Fitting a nanobody to a hemerythrin-like protein

The starting design is a nanobody set against the helices of a hemerythrin-like domain-containing protein from Actinomycetes.

Target sequence: MTTLAQALQQEHVDIDAGIDGEGTMLDAIAALRRHIYLEEELLFPPLREAGMLGPVMVMLLEHGQMWHLMDELEPILREDPADPRIGSLRRDLVAQIEAHNPKEEMILYPQADTALDEESSSELRDFLEAGSMPDGWVCDRA

Starting nanobody: DVQLQESGGGLVQAGGSLRLSCAASGSVFDFFVMGWWRQAPGKEREFVARIGDGGSTALADSVKGRFTISIDSAENTLALQMNRLKPEDTAVYYCFAWTIDLYWGQGTQVTVSS

Structure prediction before any mutation:
């Protein structure tokens, strides 16, 4: 049985592969936005209550930085996937992800299996399987 | 920059106890979170325990009831009291601390013989 920590980390693995792949970056960006929604609306509130206020605030700020890069990158990719600006924006996004993800994977995600009550755990697990980000949702610090 | 140094590791027989300490450059109260990870040979790293806001704690299920994490304000250290040690607890134990960035110590070896 997959733990919440394992399931959350697997989404990071899949998103990272999509950012790095040929022709998959738009889908990976959509997946990353959905993943941020999942964290900010379903994961971070109970973690904050469990004593992770400072860490959650750092993650929210970093989500905003990543969100801004995605907002910049997405229209360029849609208009011209060969645009020379894509390379540097991809590198900036990857650098943000590499600084961000280990904090979640090593510190926050392990606590998801111990800090969430049954109702919150079930809600998060259901979202991981089949949930969608509401249209027009924007992360907290965008 | 933050430097973390673990101490207190060693060889102990099963059923015994050890107390690990982690000294930080600067005050231990300047971090949002401090805690411990461990890695046994040939295994993935494993979260052990952390202490966060208001002194709240969380421990991995594998060590609940046996390990206690605390801040020693007089010594300015993070401590991990490990009781009823089992051979499965054999690992290198790493201290971590989080402000904006995440910092790690170099690790201290704990070996539990059967």
């Amino acid at each position: 049985m997959t733990t919440l920590a394992q399931a959350l980390q697997q989404e990071h693995v899949d998103i990272d592969a999509g950012i790095d792949g040929e022709g998959t970056m738009l889908d990976a960006i959509a997946a990353l936005r959905r993943h941020i929604y999942l964290e900010e609306e379903l994961l971070f509130p109970p973690l904050r209550e469990a004593g992770m206020l400072g860490p959650v605030m750092v993650m929210l700020l970093e989500h905003g930085q990543m969100w801004h890069l995605m907002d910049e990158l997405e229209p360029i990719l849609r208009e011209d996937p060969a645009d020379p600006r894509i390379g540097s924006l991809r590198r900036d996004l990857v650098a943000q992800i590499e600084a961000h993800n280990p904090k979640e994977e090593m510190i926050l995600y392990p606590q998801a299996d111990t800090a969430l009550d049954e109702e919150s755990s079930s809600e998060l697990r259901d979202f991981l399987e089949a949930g969608s980000m509401p249209d027009g949702w924007v992360c907290d610090r965008a | 920059d933050v430097q973390l140094q673990e101490s207190g590791g060693g060889l102990v027989q099963a059923g015994g106890s050890l107390r690990l300490s982690c000294a930080a450059s600067g005050s231990v109260f300047d971090f949002f979170v401090m805690g411990w990870w461990r890695q046994a040979p040939g295994k993935e790293r494993e979260f052990v325990a952390r202490i966060g806001d208001g002194g709240s704690t969380a421990l991995a299920d594998s060590v609940k009831g046996r390990f206690t994490i605390s801040i020693d304000s007089a010594e300015n250290t993070l401590a991990l009291q490990m009781n009823r040690l089992k051979p499965e607890d054999t690992a290198v134990y790493y201290c971590f601390a989080w402000t904006i960035d995440l910092y790690w110590g170099q690790g201290t070896q704990v070996t539990v013989s059967s």

Residues are numbered sequentially along each chain, not by an antibody scheme. The structures are models, and computation alone decides whether an edit strengthens, weakens or maintains binding.

The nanobody spans two stretches of the target. Its CDR1 residues Phe32 and Val33 rest on target Pro55, while Arg50 and Asp53 in CDR2 hydrogen-bond to the backbone around the target's Gly51–Met52 loop. Framework residues Trp37, Arg45 and Trp104 gather around target Met106. In CDR3, Phe96, Trp98 and Leu102 cover target Ile107, with Trp98 reaching across to Pro55. Each step edits the best design so far, called the parent.

Step 1. What does Phe32Met/Thr99Ile do? Result: a large predicted loss. Met32 in CDR1 keeps the phenylalanine's contacts with target Gly54 and Pro55 and adds Val58, while Ile99 in CDR3 gives up the threonine's faint touch on that valine. The contacts hardly explain the drop, though a flat ring may suit this surface better than a flexible chain.

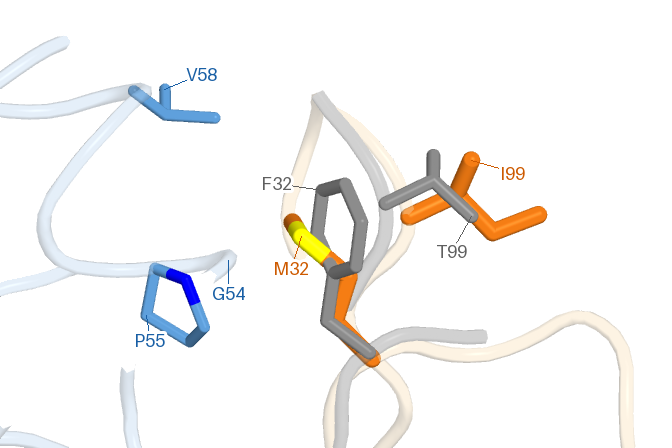
Phe32Met/Thr99Ile near target Gly54, Pro55 and Val58, with old side chains gray, new ones orange and target residues blue. Here and below, any dashes link polar atoms that lie close in one sampled model; the text follows the consensus of the predictions, so the two can differ.

Step 2. How does Ser56Tyr/Phe96Thr/Leu102Ile fare? Result: it ranks far worse, and the model cannot place it reliably. In the parent, Ser56 grazes the target loop, and Phe96 and Leu102 both lie against target Ile107. Shrinking one and reshaping the other may uncover that greasy side chain, but there is no dependable structure to check.

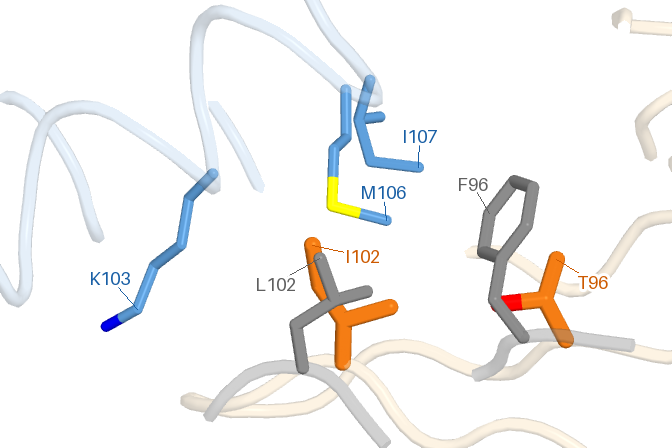
Leu102Ile and Phe96Thr beside target Lys103, Met106 and Ile107.

Step 3. What about Phe32Leu/Arg50Lys/Gly52Ala? Result: predicted affinity is lower. Leu32 and Ala52 touch the same target residues as their predecessors. Lys50 keeps the arginine's hydrogen bond to target Gln111 but switches its backbone partner from Ala50 to Ile107, and the nanobody's Asp53 loses its backbone bond to target Gly51. A looser hold on the loop may be the cost.

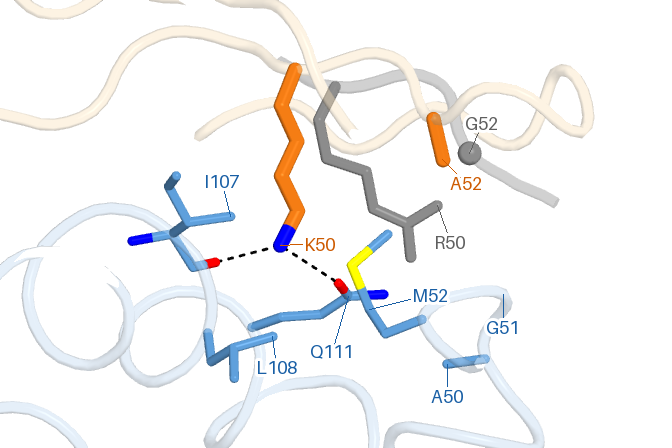
Arg50Lys and Gly52Ala near target Ala50, Gly51, Met52, Ile107 and Gln111.

Step 4. Does Phe32Tyr/Arg50Ile change the picture? Result: a large predicted loss, with no trustworthy model of the complex. Tyrosine adds a hydroxyl to the ring that sits over target Pro55. Isoleucine's side chain cannot replace the arginine's hydrogen bonds to target Ala50 and Gln111. Either edit could be responsible.

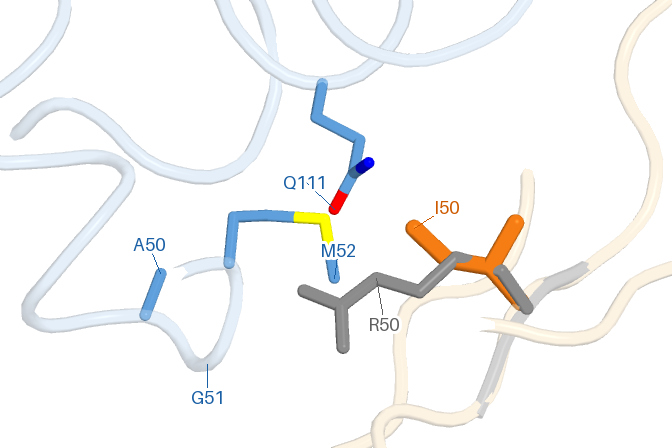
Arg50Ile, overlaid on the parent's pose, near target Ala50, Gly51, Met52 and Gln111.

Step 5. What comes of Arg50Lys/Ser56Tyr/Phe96Trp? Result: the design ranks worse. Lys50 preserves the arginine's contacts, Tyr56 presses against target Ala50 and Gly51, and Trp96 still meets Ile107. Elsewhere, however, framework Trp37 loses its hydrogen bond to target Met106, Phe47 leaves target Pro110, and Asp53 loses its backbone bond to the target loop. The added bulk may shift the whole nanobody.

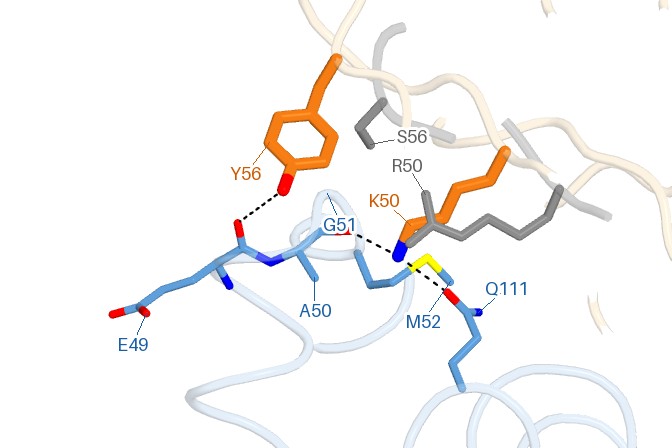
Arg50Lys and Ser56Tyr alongside target Glu49, Ala50, Gly51, Met52 and Gln111.

Step 6. How does Asp53Gly/Ile100Lys/Asp101Ile compare? Result: predicted affinity is much lower. Gly53 retains the backbone bond to target Gly51 but lacks the aspartate's snug fit there and its bond to Leu53. In CDR3, Lys100 loses the backbone bond to target Lys103, and Ile101 makes no lasting contact. Replacing a negative charge and adding a positive one near that lysine may also be unfavorable.

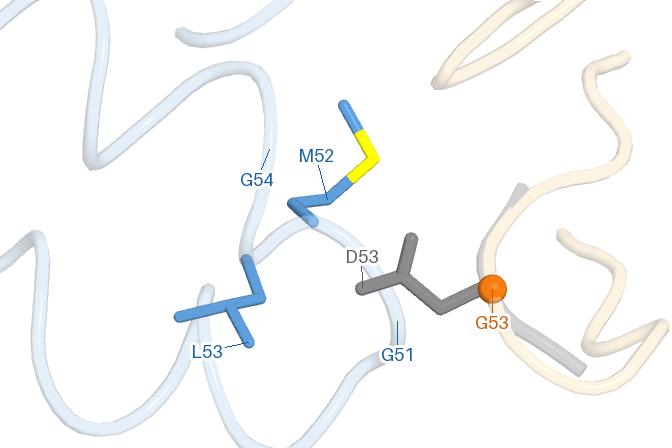
Asp53Gly beside target Gly51, Met52, Leu53 and Gly54.

Step 7. What happens with Arg50Asn/Ile100Tyr? Result: a predicted loss. Tyr100 keeps the backbone bond to target Lys103 and gains contact with Val58. The short Asn50 bonds to target Ile107 and Gln111 but lets go of Ala50 and Met52, and framework Trp37 loses its bond to target Met106. These losses may outweigh the new contacts.

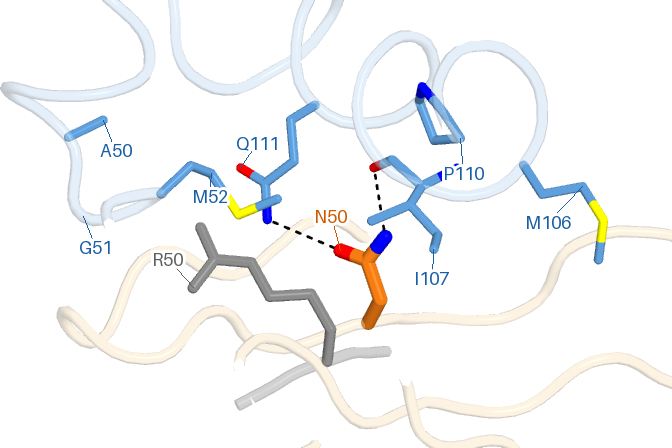
Arg50Asn among target Ala50, Met52, Met106, Ile107 and Gln111.

Step 8. And Phe32Ser/Asp53Asn? Result: it ranks far worse. Ser32 only brushes target Gly54 and Pro55, which the phenyl ring covers in the parent. Asn53 keeps the backbone bond to target Gly51 but none of the aspartate's other contacts. Both edits thin the interface along the same stretch, so their effects cannot be separated.

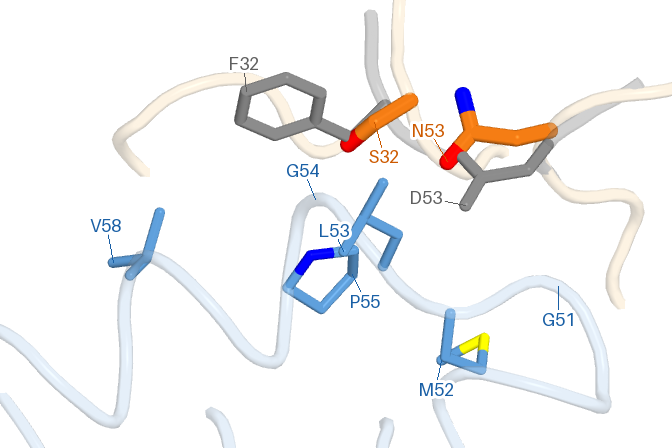
Asp53Asn and Phe32Ser along target Gly51, Leu53, Gly54 and Pro55.

Step 9. Where does Gly52Phe/Thr99Ile lead? Result: to a large predicted loss and an uncertain binding position. In the parent, Gly52 sits just off target Gly51 and Met52, and a rigid ring may not fit that gap. Thr99Ile also appears in step 1, however, so it is an equally live suspect.

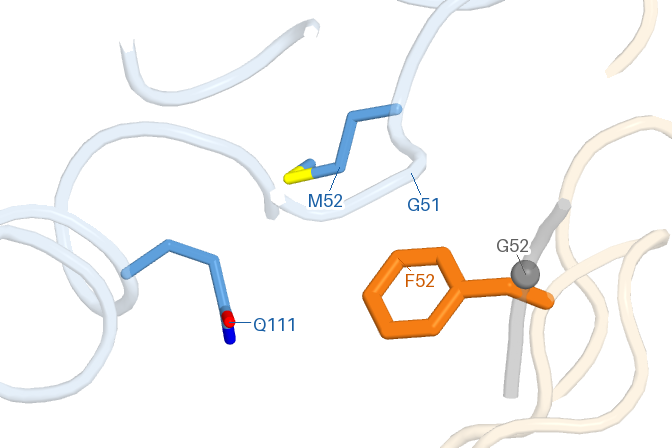
Gly52Phe near target Gly51, Met52 and Gln111.

Step 10. What does Gly52Leu/Trp98Leu bring? Result: a predicted gain, and this becomes the parent. Leu52 makes real contact with target Gly51 and Met52, while the nanobody's Arg50 withdraws from target Ala50 and Met52. Leu98 gives up the tryptophan's reach to target Met59 and Leu108 but keeps Pro55, Lys103 and Ile107. Val33 now meets target Ile107 and Trp37 meets target Pro110, suggesting that the smaller side chain lets the nanobody settle closer, though either edit could drive the gain.

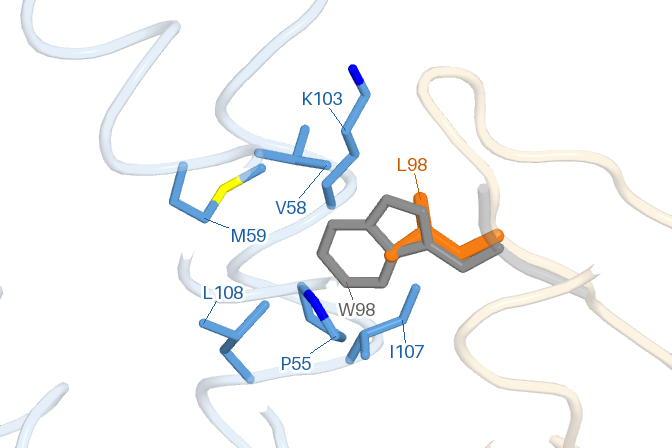
Trp98Leu among target Pro55, Met59, Lys103, Ile107 and Leu108.

Step 11. How about Ala58Gln/Leu98Met/Ile100Tyr? Result: predicted affinity is lower. Gln58 in CDR2 lies against target Gln111, which alanine only skims, and hydrogen-bonds to Thr114. Met98 adds target Val58, and Tyr100 reaches Met57 and Val58. Against these additions, Val33 loses target Pro55. The contacts offer no clear explanation, a reminder that touching more need not mean fitting better.

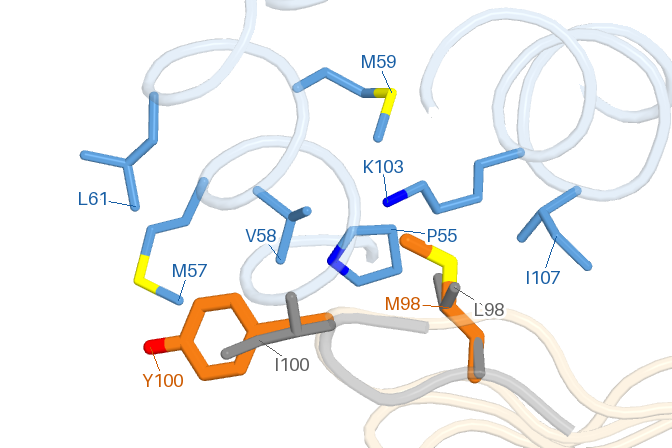
Leu98Met and Ile100Tyr near target Pro55, Met57, Val58, Lys103 and Ile107.

Step 12. What is the effect of Arg50Met/Ala58Gln? Result: the design ranks worse. Met50 touches target Met52 and Gln111 but lacks the arginine's hydrogen bond to the latter. Gln58 leans on Gln111 without bonding to it, and the nanobody's Leu102 slips off target Ile107. Nonpolar contact seems a poor substitute for a hydrogen bond at position 50.

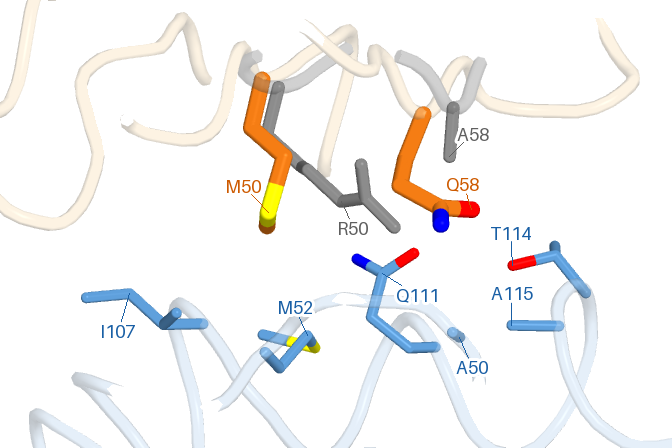
Arg50Met and Ala58Gln near target Ala50, Met52, Ile107 and Gln111.

Step 13. How does Leu52Asn/Gly54Asn/Ile100Tyr do? Result: predicted affinity is higher, and all three edits carry forward. Asn52 trades the leucine's packing for a hydrogen bond to the backbone of target Gly51, and Asn54 adds another where glycine had no regular contact. The nanobody's Arg50 and Ser56 both bond to target Ala50. Amides plausibly suit a loop with accessible backbone. Tyr100 covers target Met57 and Val58, but it also features in the losses at steps 7 and 11, so its own contribution is unclear.

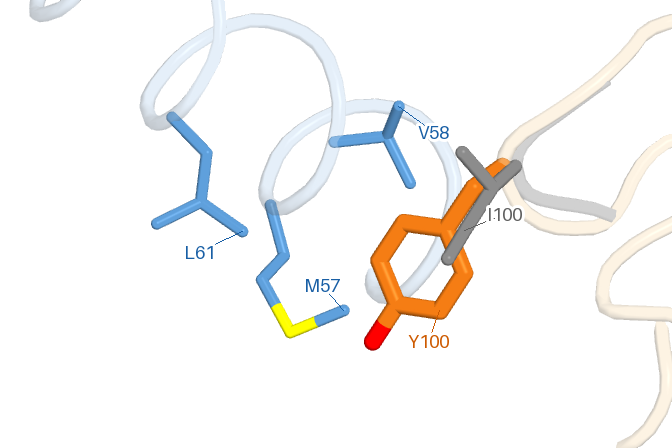
Ile100Tyr beside target Met57, Val58 and Leu61.

Step 14. What follows from Val33Met/Ala58Thr/Thr99Tyr? Result: a large predicted loss. Val33 bridges target Pro55 and Ile107, whereas Met33 touches only Ile107. Thr58 and Tyr99 remain marginal to the interface. The nanobody also loses the hydrogen bonds from Trp37 to target Met106 and from Asn54 to target Gly51, along with Phe47's contact with target Pro110. A longer side chain at position 33 may wedge the surfaces apart.

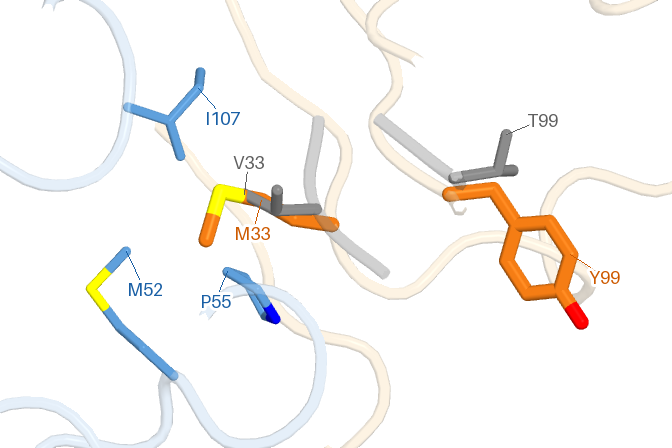
Val33Met and Thr99Tyr, shown with target Met52, Pro55 and Ile107.

Step 15. What does Arg50Tyr/Asn54Ser/Asp101Ser do? Result: it ranks far worse. Tyr50 stays against target Met52 and Gln111 but makes none of the arginine's hydrogen bonds. The shorter Ser54 no longer holds target Gly51, and Ser56 loses its bond to target Ala50. Ser101, like the aspartate, merely grazes target Lys103. The dismantled CDR2 network is the likeliest cause.

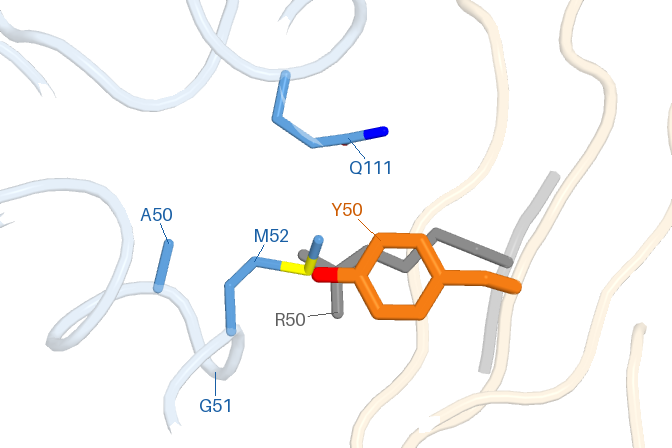
Arg50Tyr near target Ala50, Gly51, Met52 and Gln111.

Step 16. What about Asn54Tyr/Leu102Pro? Result: predicted affinity is much lower, and no reliable arrangement emerges. Tyrosine removes the amide that bonds to target Gly51. Proline replaces a leucine nestled among target Pro102, Lys103, Met106 and Ile107, and its constrained backbone may distort CDR3 as well.

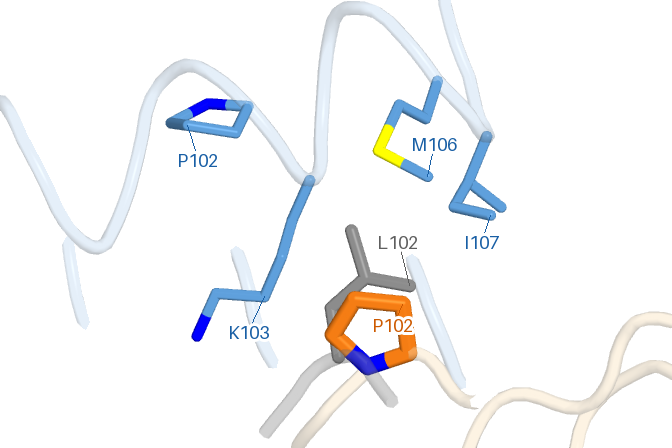
Leu102Pro beside target Pro102, Lys103, Met106 and Ile107.

Step 17. How does Arg50Gln/Ala58Gln fare? Result: a predicted gain, and both edits are kept. Gln50 drops the arginine's contacts and bonds to the backbone of target Ile107. Gln58 takes over much of the vacated role, bonding to the backbone of target Ala50 and resting against Met52 and Gln111. Nearby, Ser56 moves its bond to target Gly51, while Asn52 exchanges its bond for contact with target Met52. Since Ala58Gln accompanies losses in steps 11 and 12, its value probably depends on its neighbors.

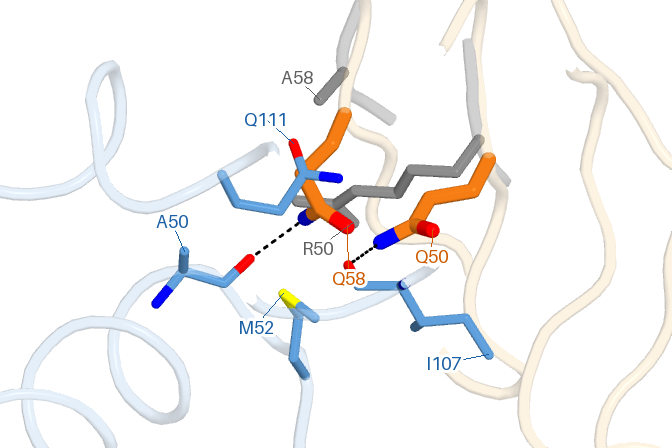
Arg50Gln and Ala58Gln among target Ala50, Met52, Ile107 and Gln111.

The step 17 design is the best overall. It ranks far better than the start, with a confidently modelled interface, and carries Arg50Gln/Gly52Asn/Gly54Asn/Ala58Gln/Trp98Leu/Ile100Tyr.

Final nanobody: DVQLQESGGGLVQAGGSLRLSCAASGSVFDFFVMGWWRQAPGKEREFVAQINDNGSTQLADSVKGRFTISIDSAENTLALQMNRLKPEDTAVYYCFALTYDLYWGQGTQVTVSS

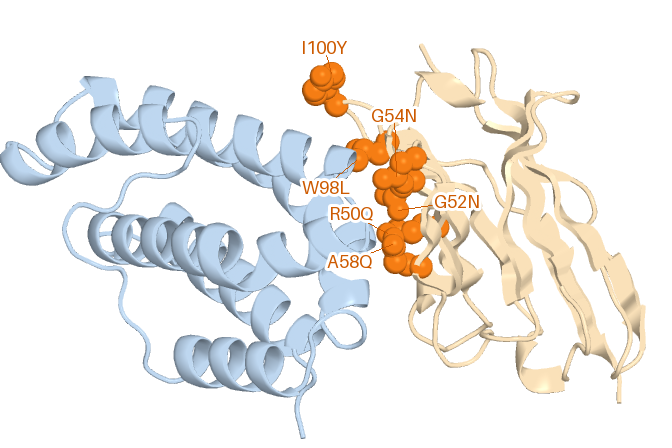
The final complex, with the target pale blue, the nanobody pale orange and side chains that differ from the start as orange spheres.

What does this target want? The predictions favor a largely nonpolar core over target Pro55, Met106, Ile107 and Pro110. The nanobody supplies it with compact Val33, Leu98 and Leu102, aromatic Phe96, and framework Trp37, Arg45, Phe47 and Trp104, with Trp37 also bonding to the backbone of target Met106. At the edge, the rings of Phe32 and Tyr100 cover target Met57 and Val58.

In CDR2, the predictions favor neutral polar side chains that can reach the target's backbone: Asn54 and Ser56 for target Gly51, Gln58 for target Ala50 and Gln50 for target Ile107, with Asn52 resting beside target Met52.

They disfavor nonpolar or aromatic residues at nanobody position 50, aromatic bulk at 52, 54 or 56, and the replacements tried for Phe32, Val33, Asp53, Phe96, Thr99, Asp101 and Leu102. Every step combines edits, so these preferences are inferences about combinations, best applied by checking that a new contact leaves the core and the backbone hydrogen bonds in place.